The site addressed here, on a reverse transcriptase sequence from Dendrobium that may represent a single domain, mixes greasy and charged chemistry. Leucine, valine and alanine sit on its strands and loops beside lysine and acidic residues, so a binder must cover nonpolar surface without stranding polar groups away from water. The structures are computed rather than measured, and every effect on binding is a prediction drawn from them.

Target sequence: MKPRHILVGDLVLRSIEAAGKGPQQNKLSPLWEGPYLVAAMVKPGTFKLKDAEGKMLPRTWNIENLRKYYQ

Starting nanobody: EVQLVESGGGQVETGGSLRLSCQASGSVSTIYSMAWFRQRPGKEREFVATIYIRTGVTTYGSSVKGRFTISRDNAKSTVYLQMNSLKPEDTAVYYCYADYEFGESWGQGTQVTVSS

Predicted complex (target, then binder):
């Protein structure tokens, strides 16, 4: 896996698959949702996210389950 | 530190329009997003709209989508909420919110009253 450059303050999409929604693998459905604000880096490659309402999501998210939102 | 001052609230009839303003000061270059929330009498504060400063991306609460528009004037460090097709249930105190590098800030609120 090559490093991805995600910084606090970036917008990201998160993997729906990481939420344990395995049946989506067998259908045409969105695999990514967002955007979310990167609120903090807990450790290298692991982040806390905020939704559009400014609420922290209840868990941390690994960089492998995130994609930078470039819009 | 970021300070927020709202303005533009007032009384308007059903079907009318208002434009709210929120001017940011202080460390404004560190702001990630600005948003509007509102609190109706006896209700919990609810999300209205957000603009992400760097990208211009906007999001809206379902009850206001299609009627309200959030926008920003970067030169004035000001965010606007254009409220159209107002309804009595839009009556609330509207709060400006900023999320920035070192924390978050709230304005003092501006009253919007929509009469029948």
């Amino acid at each position: 896996m090559k490093p991805r450059h995600i910084l606090v303050g970036d917008l990201v999409l998160r993997s729906i698959e990481a939420a344990g929604k395995g049946p989506q693998q067998n259908k045409l459905s969105p695999l990514w949702e967002g955007p979310y604000l990167v609120a903090a880096m807990v450790k290298p490659g692991t982040f806390k996210l905020k939704d559009a309402e400014g609420k922290m999501l209840p868990r941390t998210w690994n960089i492998e389950n995130l994609r930078k939102y470039y819009q | 530190e970021v300070q927020l001052v709202e303005s533009g609230g007032g009384q308007v009839e059903t079907g009318g329009s208002l434009r709210l303003s929120c001017q940011a000061s202080g460390s404004v270059s560190t702001i990630y997003s600005m948003a509007w929330f509102r609190q109706r009498p006896g209700k919990e504060r609810e999300f209205v709209a957000t603009i992400y400063i760097r990208t211009g991306v906007t999001t809206y609460g379902s009850s206001v989508k299609g009627r309200f528009t959030i926008s920003r004037d970067n030169a004035k460090s000001t965010v606007y909420l254009q409220m159209n097709s107002l309804k009595p249930e839009d009556t609330a105190v509207y709060y400006c919110y900023a999320d920035y590098e070192f924390g978050e800030s709230w304005g003092q609120g501006t009253q919007v009253t929509v009469s029948s």

Numbering is sequential along each chain, not by an antibody scheme. Mutations are always in the nanobody, and each round is compared with the incumbent, the best design so far.

Round 1, Y32L in CDR1, is predicted to diminish binding. The tyrosine lies against target V8, G9 and L37, whereas the leucine variant cannot be placed reliably. The smaller side chain may cover too little of this patch in the starting design.

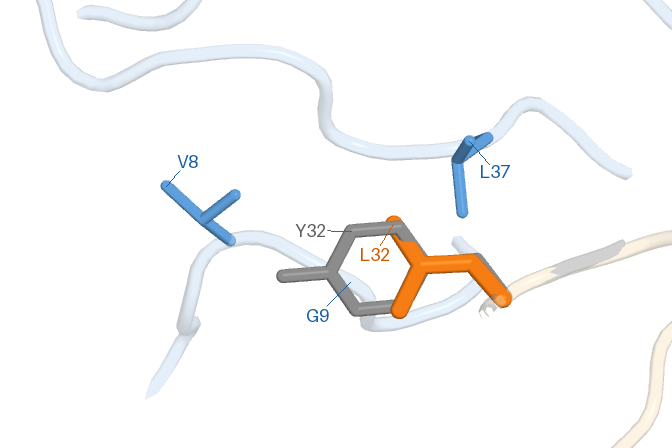
Y32L overlaid on the incumbent's pose near target V8, G9 and L37, with the old side chain gray, the new one orange and the target blue. Here and below, any dashes link polar atoms that lie close in one sampled model; the discussion ignores those that don't recur across predictions.

In round 2, T50K in CDR2 is also predicted to diminish binding. The threonine hydrogen-bonds to the backbone of target A52, and no dependable complex forms with lysine. A long, charged chain probably cannot reproduce that short-range bond.

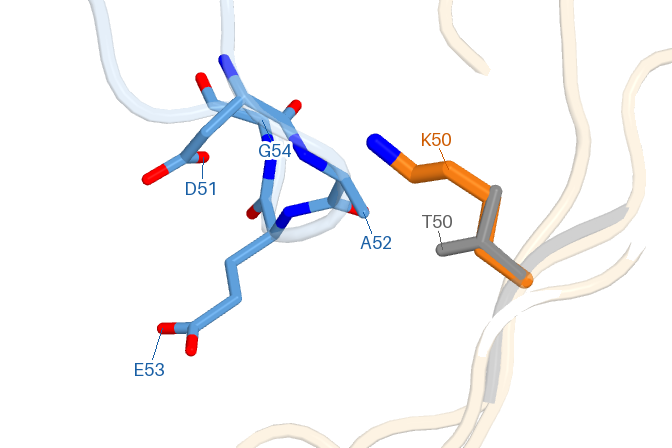
T50K overlaid on the incumbent's pose near target D51, A52 and E53.

Round 3 combines Y32R, T50V and Y52F, and is predicted to diminish binding. It puts charge on the target's V8/G9/L37 patch and removes hydroxyls from both the threonine bonded to target A52 and the CDR2 tyrosine resting on target L11. The pose becomes uncertain, and the causes cannot be separated.

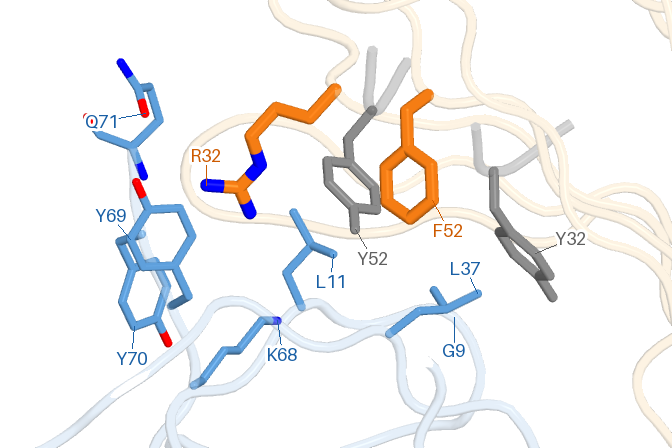
Y52F and Y32R with target G9, L11, L37 and Y69.

Round 4 brings together Y32L, V57L and D99Y, which are predicted to boost binding. In CDR3, D99 forms a salt bridge with target K50. The tyrosine gives that up, but lies against target L37, A39, K50 and M56 and hydrogen-bonds to the A39 backbone. Nanobody L32 keeps target G9 and L37 but not V8, while L57 in CDR2 keeps target L11 and Q71 but not Y69.

Elsewhere in the nanobody, R54 reaches target G9, Y97 gains a hydrogen bond to target K50, and framework F37 leaves target E53. The tyrosine's broad coverage plausibly outweighs the lost charge pair, although this round isolates no single mutation. All three carry forward, including the Y32L that fared poorly alone.

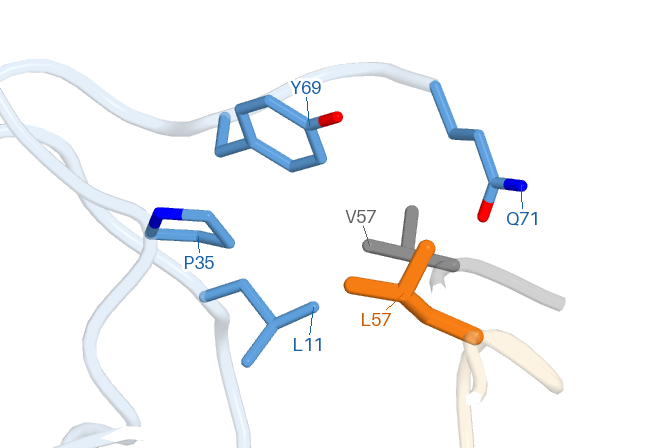
V57L with target L11, P35, Y69 and Q71.

With T55V, L57V and Y99D, round 5 is predicted to diminish binding sharply. The CDR2 mutations alter side chains touching target L11, and the aspartate removes the ring spanning target L37 to M56. No reliable pose remains, and any of these changes could contribute.

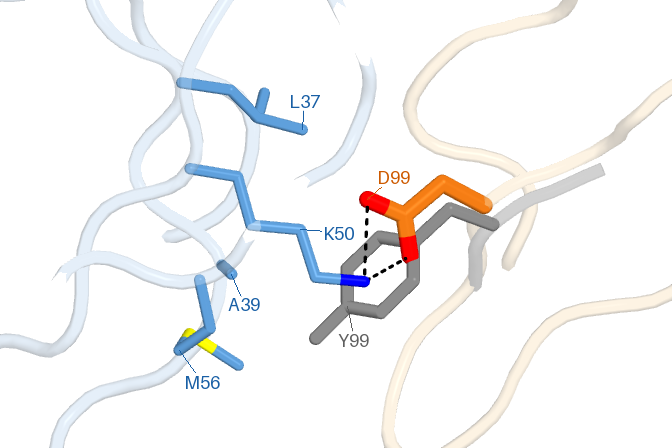
Y99D with target L37, A39, K50 and M56.

Round 6 introduces L32Q, Y52R and L57R, a set predicted to diminish binding greatly. The original residues collectively cover target L11 and L37, and the variant has no settled placement. Polar and charged replacements are likely costly to bury against these leucines.

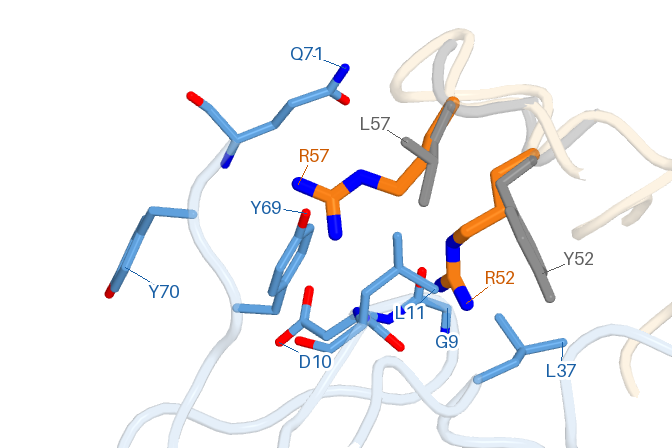
Y52R and L57R overlaid on the incumbent's pose near target L11, L37 and Y69.

T59G, in round 7, is predicted to diminish binding severely. This CDR2 threonine rests on target A52, and the complex becomes uncertain without it. Glycine offers no side chain for packing and may also loosen the nanobody's backbone.

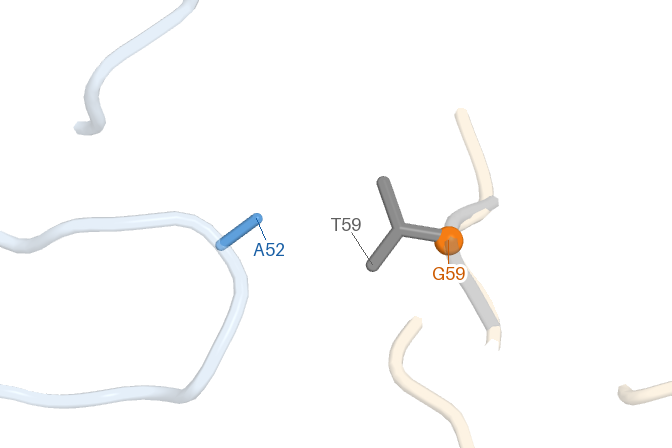
T59G overlaid on the incumbent's pose near target A52.

In round 8, Y52M is predicted to diminish binding strongly. Nanobody Y52 now bridges target L11 and L37, while methionine yields no trustworthy pose. A flexible nonpolar chain seems a poor substitute for the rigid, flat ring.

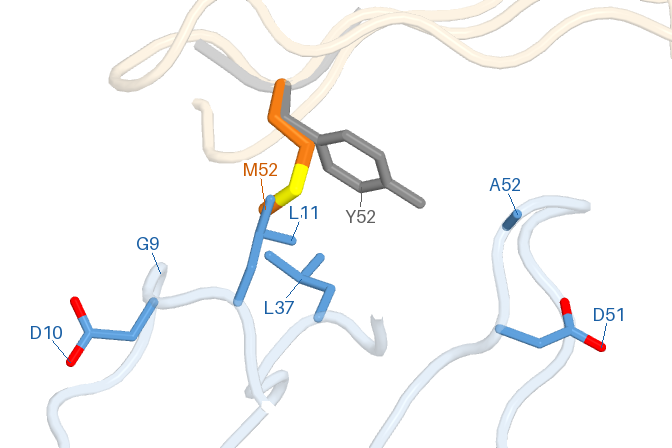
Y52M overlaid on the incumbent's pose near target L11, L37 and A52.

Round 9 tests Y99E, which is predicted to diminish binding by a wide margin. Glutamate could in principle pair with target K50, but no reliable complex emerges. It presumably cannot replace the tyrosine's packing on target L37, A39 and M56, or its bond to the A39 backbone.

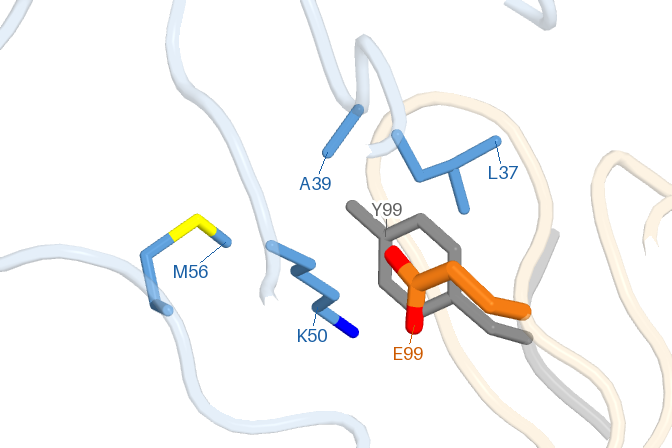
Y99E with target L37, A39, K50 and M56.

Y52I, in round 10, is predicted to diminish binding markedly. The variant lacks a stable placement, suggesting that branched isoleucine, like methionine, cannot span target L11 and L37 as tyrosine does. Hydrophobicity alone appears insufficient here.

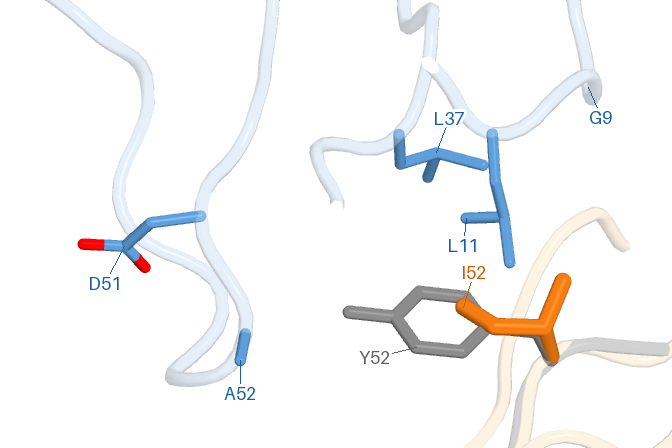
Y52I overlaid on the incumbent's pose near target G9, L11 and L37.

For round 11, T50I is predicted to diminish binding steeply. Isoleucine keeps threonine's branching, but adds bulk and lacks a hydroxyl to bond with the backbone of target A52. The pose is again unresolved, consistent with every replacement tried here lacking that small polar group.

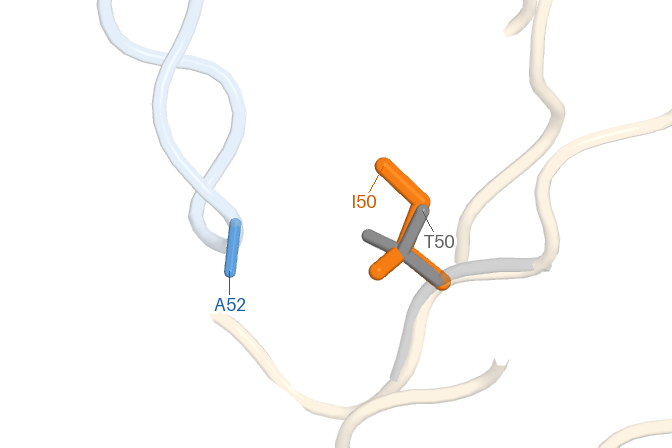
T50I overlaid on the incumbent's pose near target A52.

Round 12 makes Y99D alone, and it is predicted to diminish binding heavily. Restoring the aspartate that once paired with target K50 leaves no dependable pose. This isolates position 99: the incumbent relies on the tyrosine, probably for its packing and its backbone bond to target A39.

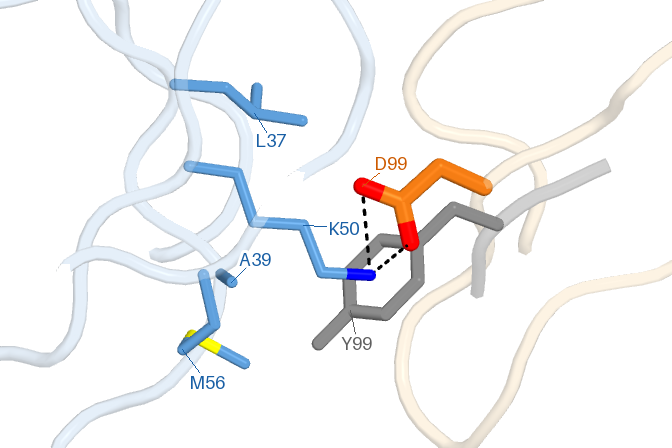
Y99D with target L37, A39, K50 and M56.

In round 13, T59I is predicted to boost binding. Isoleucine retains the contact with target A52 and extends to target P35, while nanobody Y97 now packs against target K50. Extra nonpolar surface appears to suit the alanine and proline, in keeping with the loss seen for glycine. The mutation joins the incumbent.

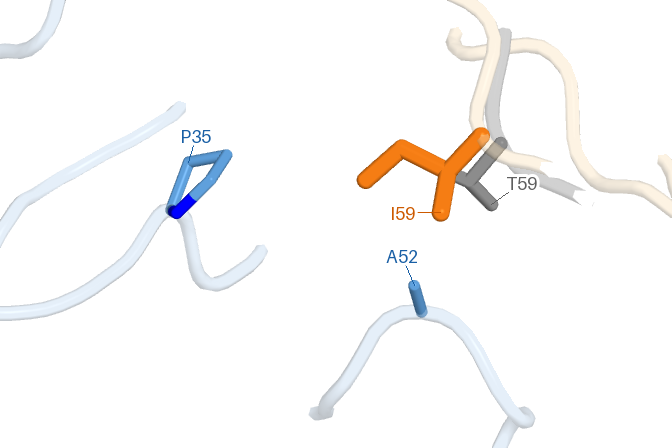
T59I with target P35 and A52.

Round 14, F102I in CDR3, is predicted to leave binding essentially unchanged. Neither side chain touches the target consistently, and neighboring nanobody E101 loses its contact with target V8 at no evident cost. The incumbent keeps F102.

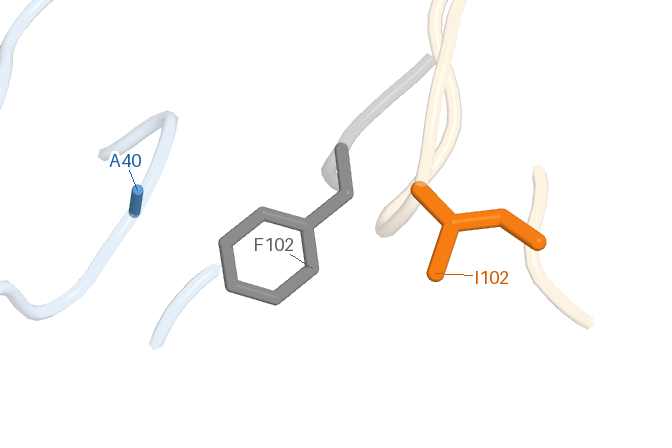
F102I with target A40.

Round 15 revisits Y52M, now alongside I59, and it is predicted to diminish binding strongly. Without the ring across target L11 and L37, the placement is once more unreliable. Better packing at position 59 evidently does not compensate.

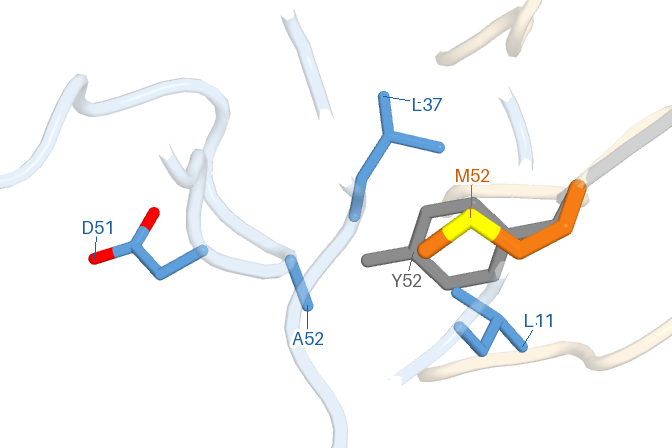
Y52M overlaid on the incumbent's pose near target L11, L37, D51 and A52.

L32R, L57Y and Y99L, combined in round 16, are predicted to diminish binding greatly. The set brings charge to target G9 and L37, adds bulk where L57 meets target L11 and Y69, and removes the tyrosine bonded to target A39. No credible pose results, and the individual effects are unknown.

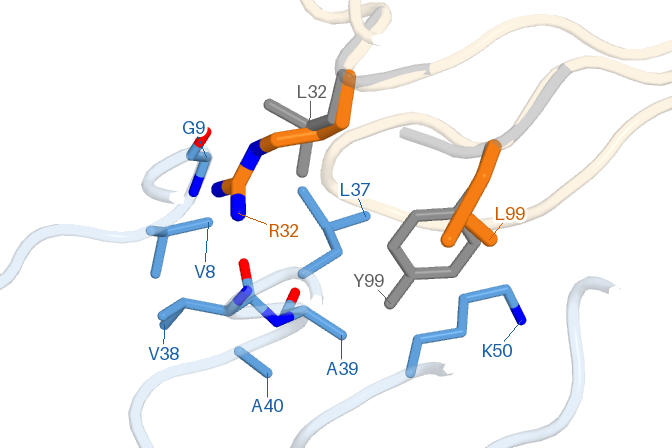
Y99L and L32R overlaid on the incumbent's pose near target G9, L37, A39 and K50.

In round 17, E101Y in CDR3 is predicted to leave binding about the same. Glutamate and tyrosine both touch target V8, and the ring finds no further partner. The position seems peripheral, and E101 stays.

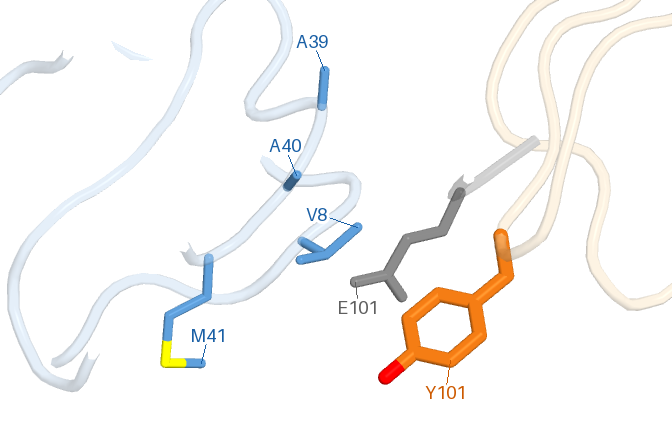
E101Y with target V8, A39, A40 and M41.

Round 18 applies L32V, Y52E and Y97F, together predicted to diminish binding severely. Valine shortens the reach toward target G9 and L37, glutamate puts charge by target L11 and L37, and phenylalanine lacks the hydroxyl that bonds to target K50. The pose is uncertain. Earlier results make position 52 a likely contributor, but the others are not isolated.

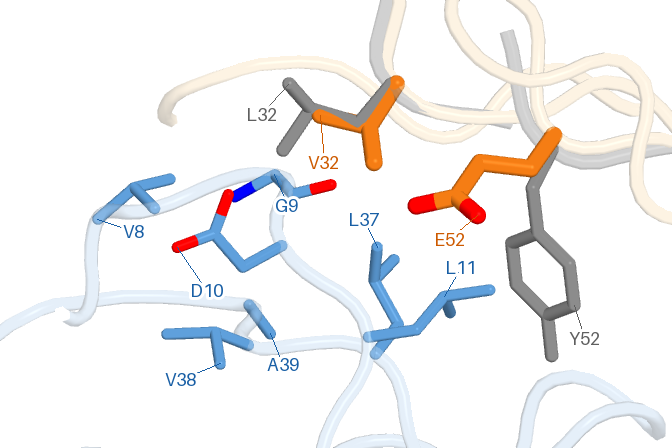
L32V and Y52E overlaid on the incumbent's pose near target G9, L11 and L37.

T55Q, in round 19, is predicted to boost binding. Threonine only packs against target L11, whereas glutamine keeps that contact and hydrogen-bonds to the backbone of target G9. Its longer chain apparently brings an amide within reach of the strand, and the mutation is retained.

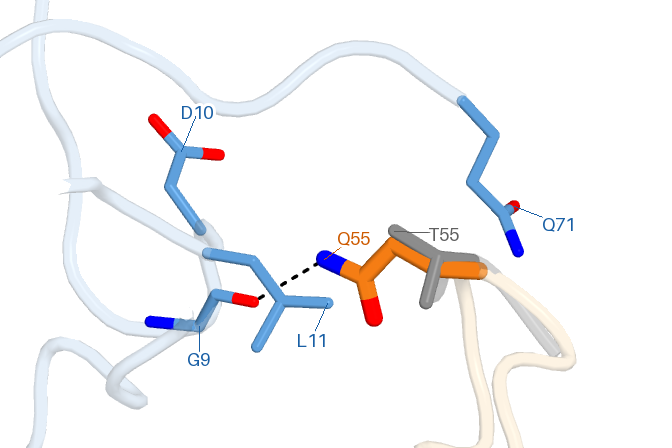
T55Q with target G9, D10, L11 and Q71.

The best design overall carries Y32L, T55Q, V57L, T59I and D99Y. It has a confidently modeled interface and is predicted to bind far better than the starting nanobody.

Final nanobody: EVQLVESGGGQVETGGSLRLSCQASGSVSTILSMAWFRQRPGKEREFVATIYIRQGLTIYGSSVKGRFTISRDNAKSTVYLQMNSLKPEDTAVYYCYAYYEFGESWGQGTQVTVSS

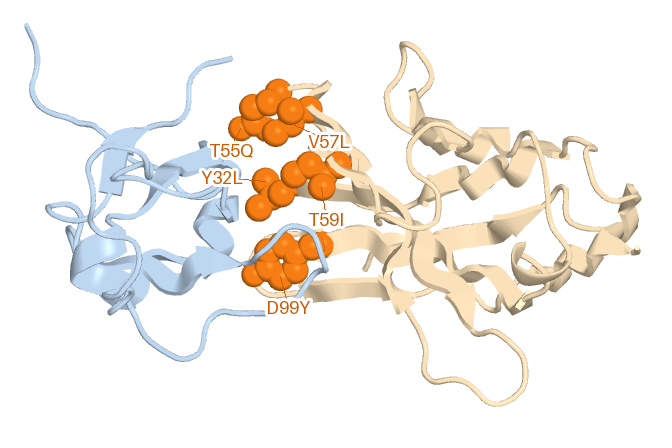
The final complex, with the target pale blue, the nanobody pale orange and side chains that differ from the start as orange spheres.

The predictions favor nonpolar coverage of the target's strands, secured by neutral hydrogen bonds to its backbone. In the nanobody, the best-supported choices are tyrosine at 52 across target L11 and L37, tyrosine at 99 on target L37, A39 and K50, and threonine at 50 bonded to target A52. Isoleucine at 59 supplies aliphatic packing on target P35 and A52, and glutamine at 55 reaches the target's G9 backbone.

Less directly supported are nanobody L32 on target G9 and L37, L57 on target L11, P35 and Y69, and Y97 bonded to target K50. Framework F37 and F47 meet target E53 in the final model but are never varied, while positions 101 and 102 tolerate the substitutions tried. The models disfavor an acid at 99 despite the nearby target lysine, aliphatic replacements at 52, larger side chains without a hydroxyl at 50, glycine at 59, and combinations that place charge against the target's leucines.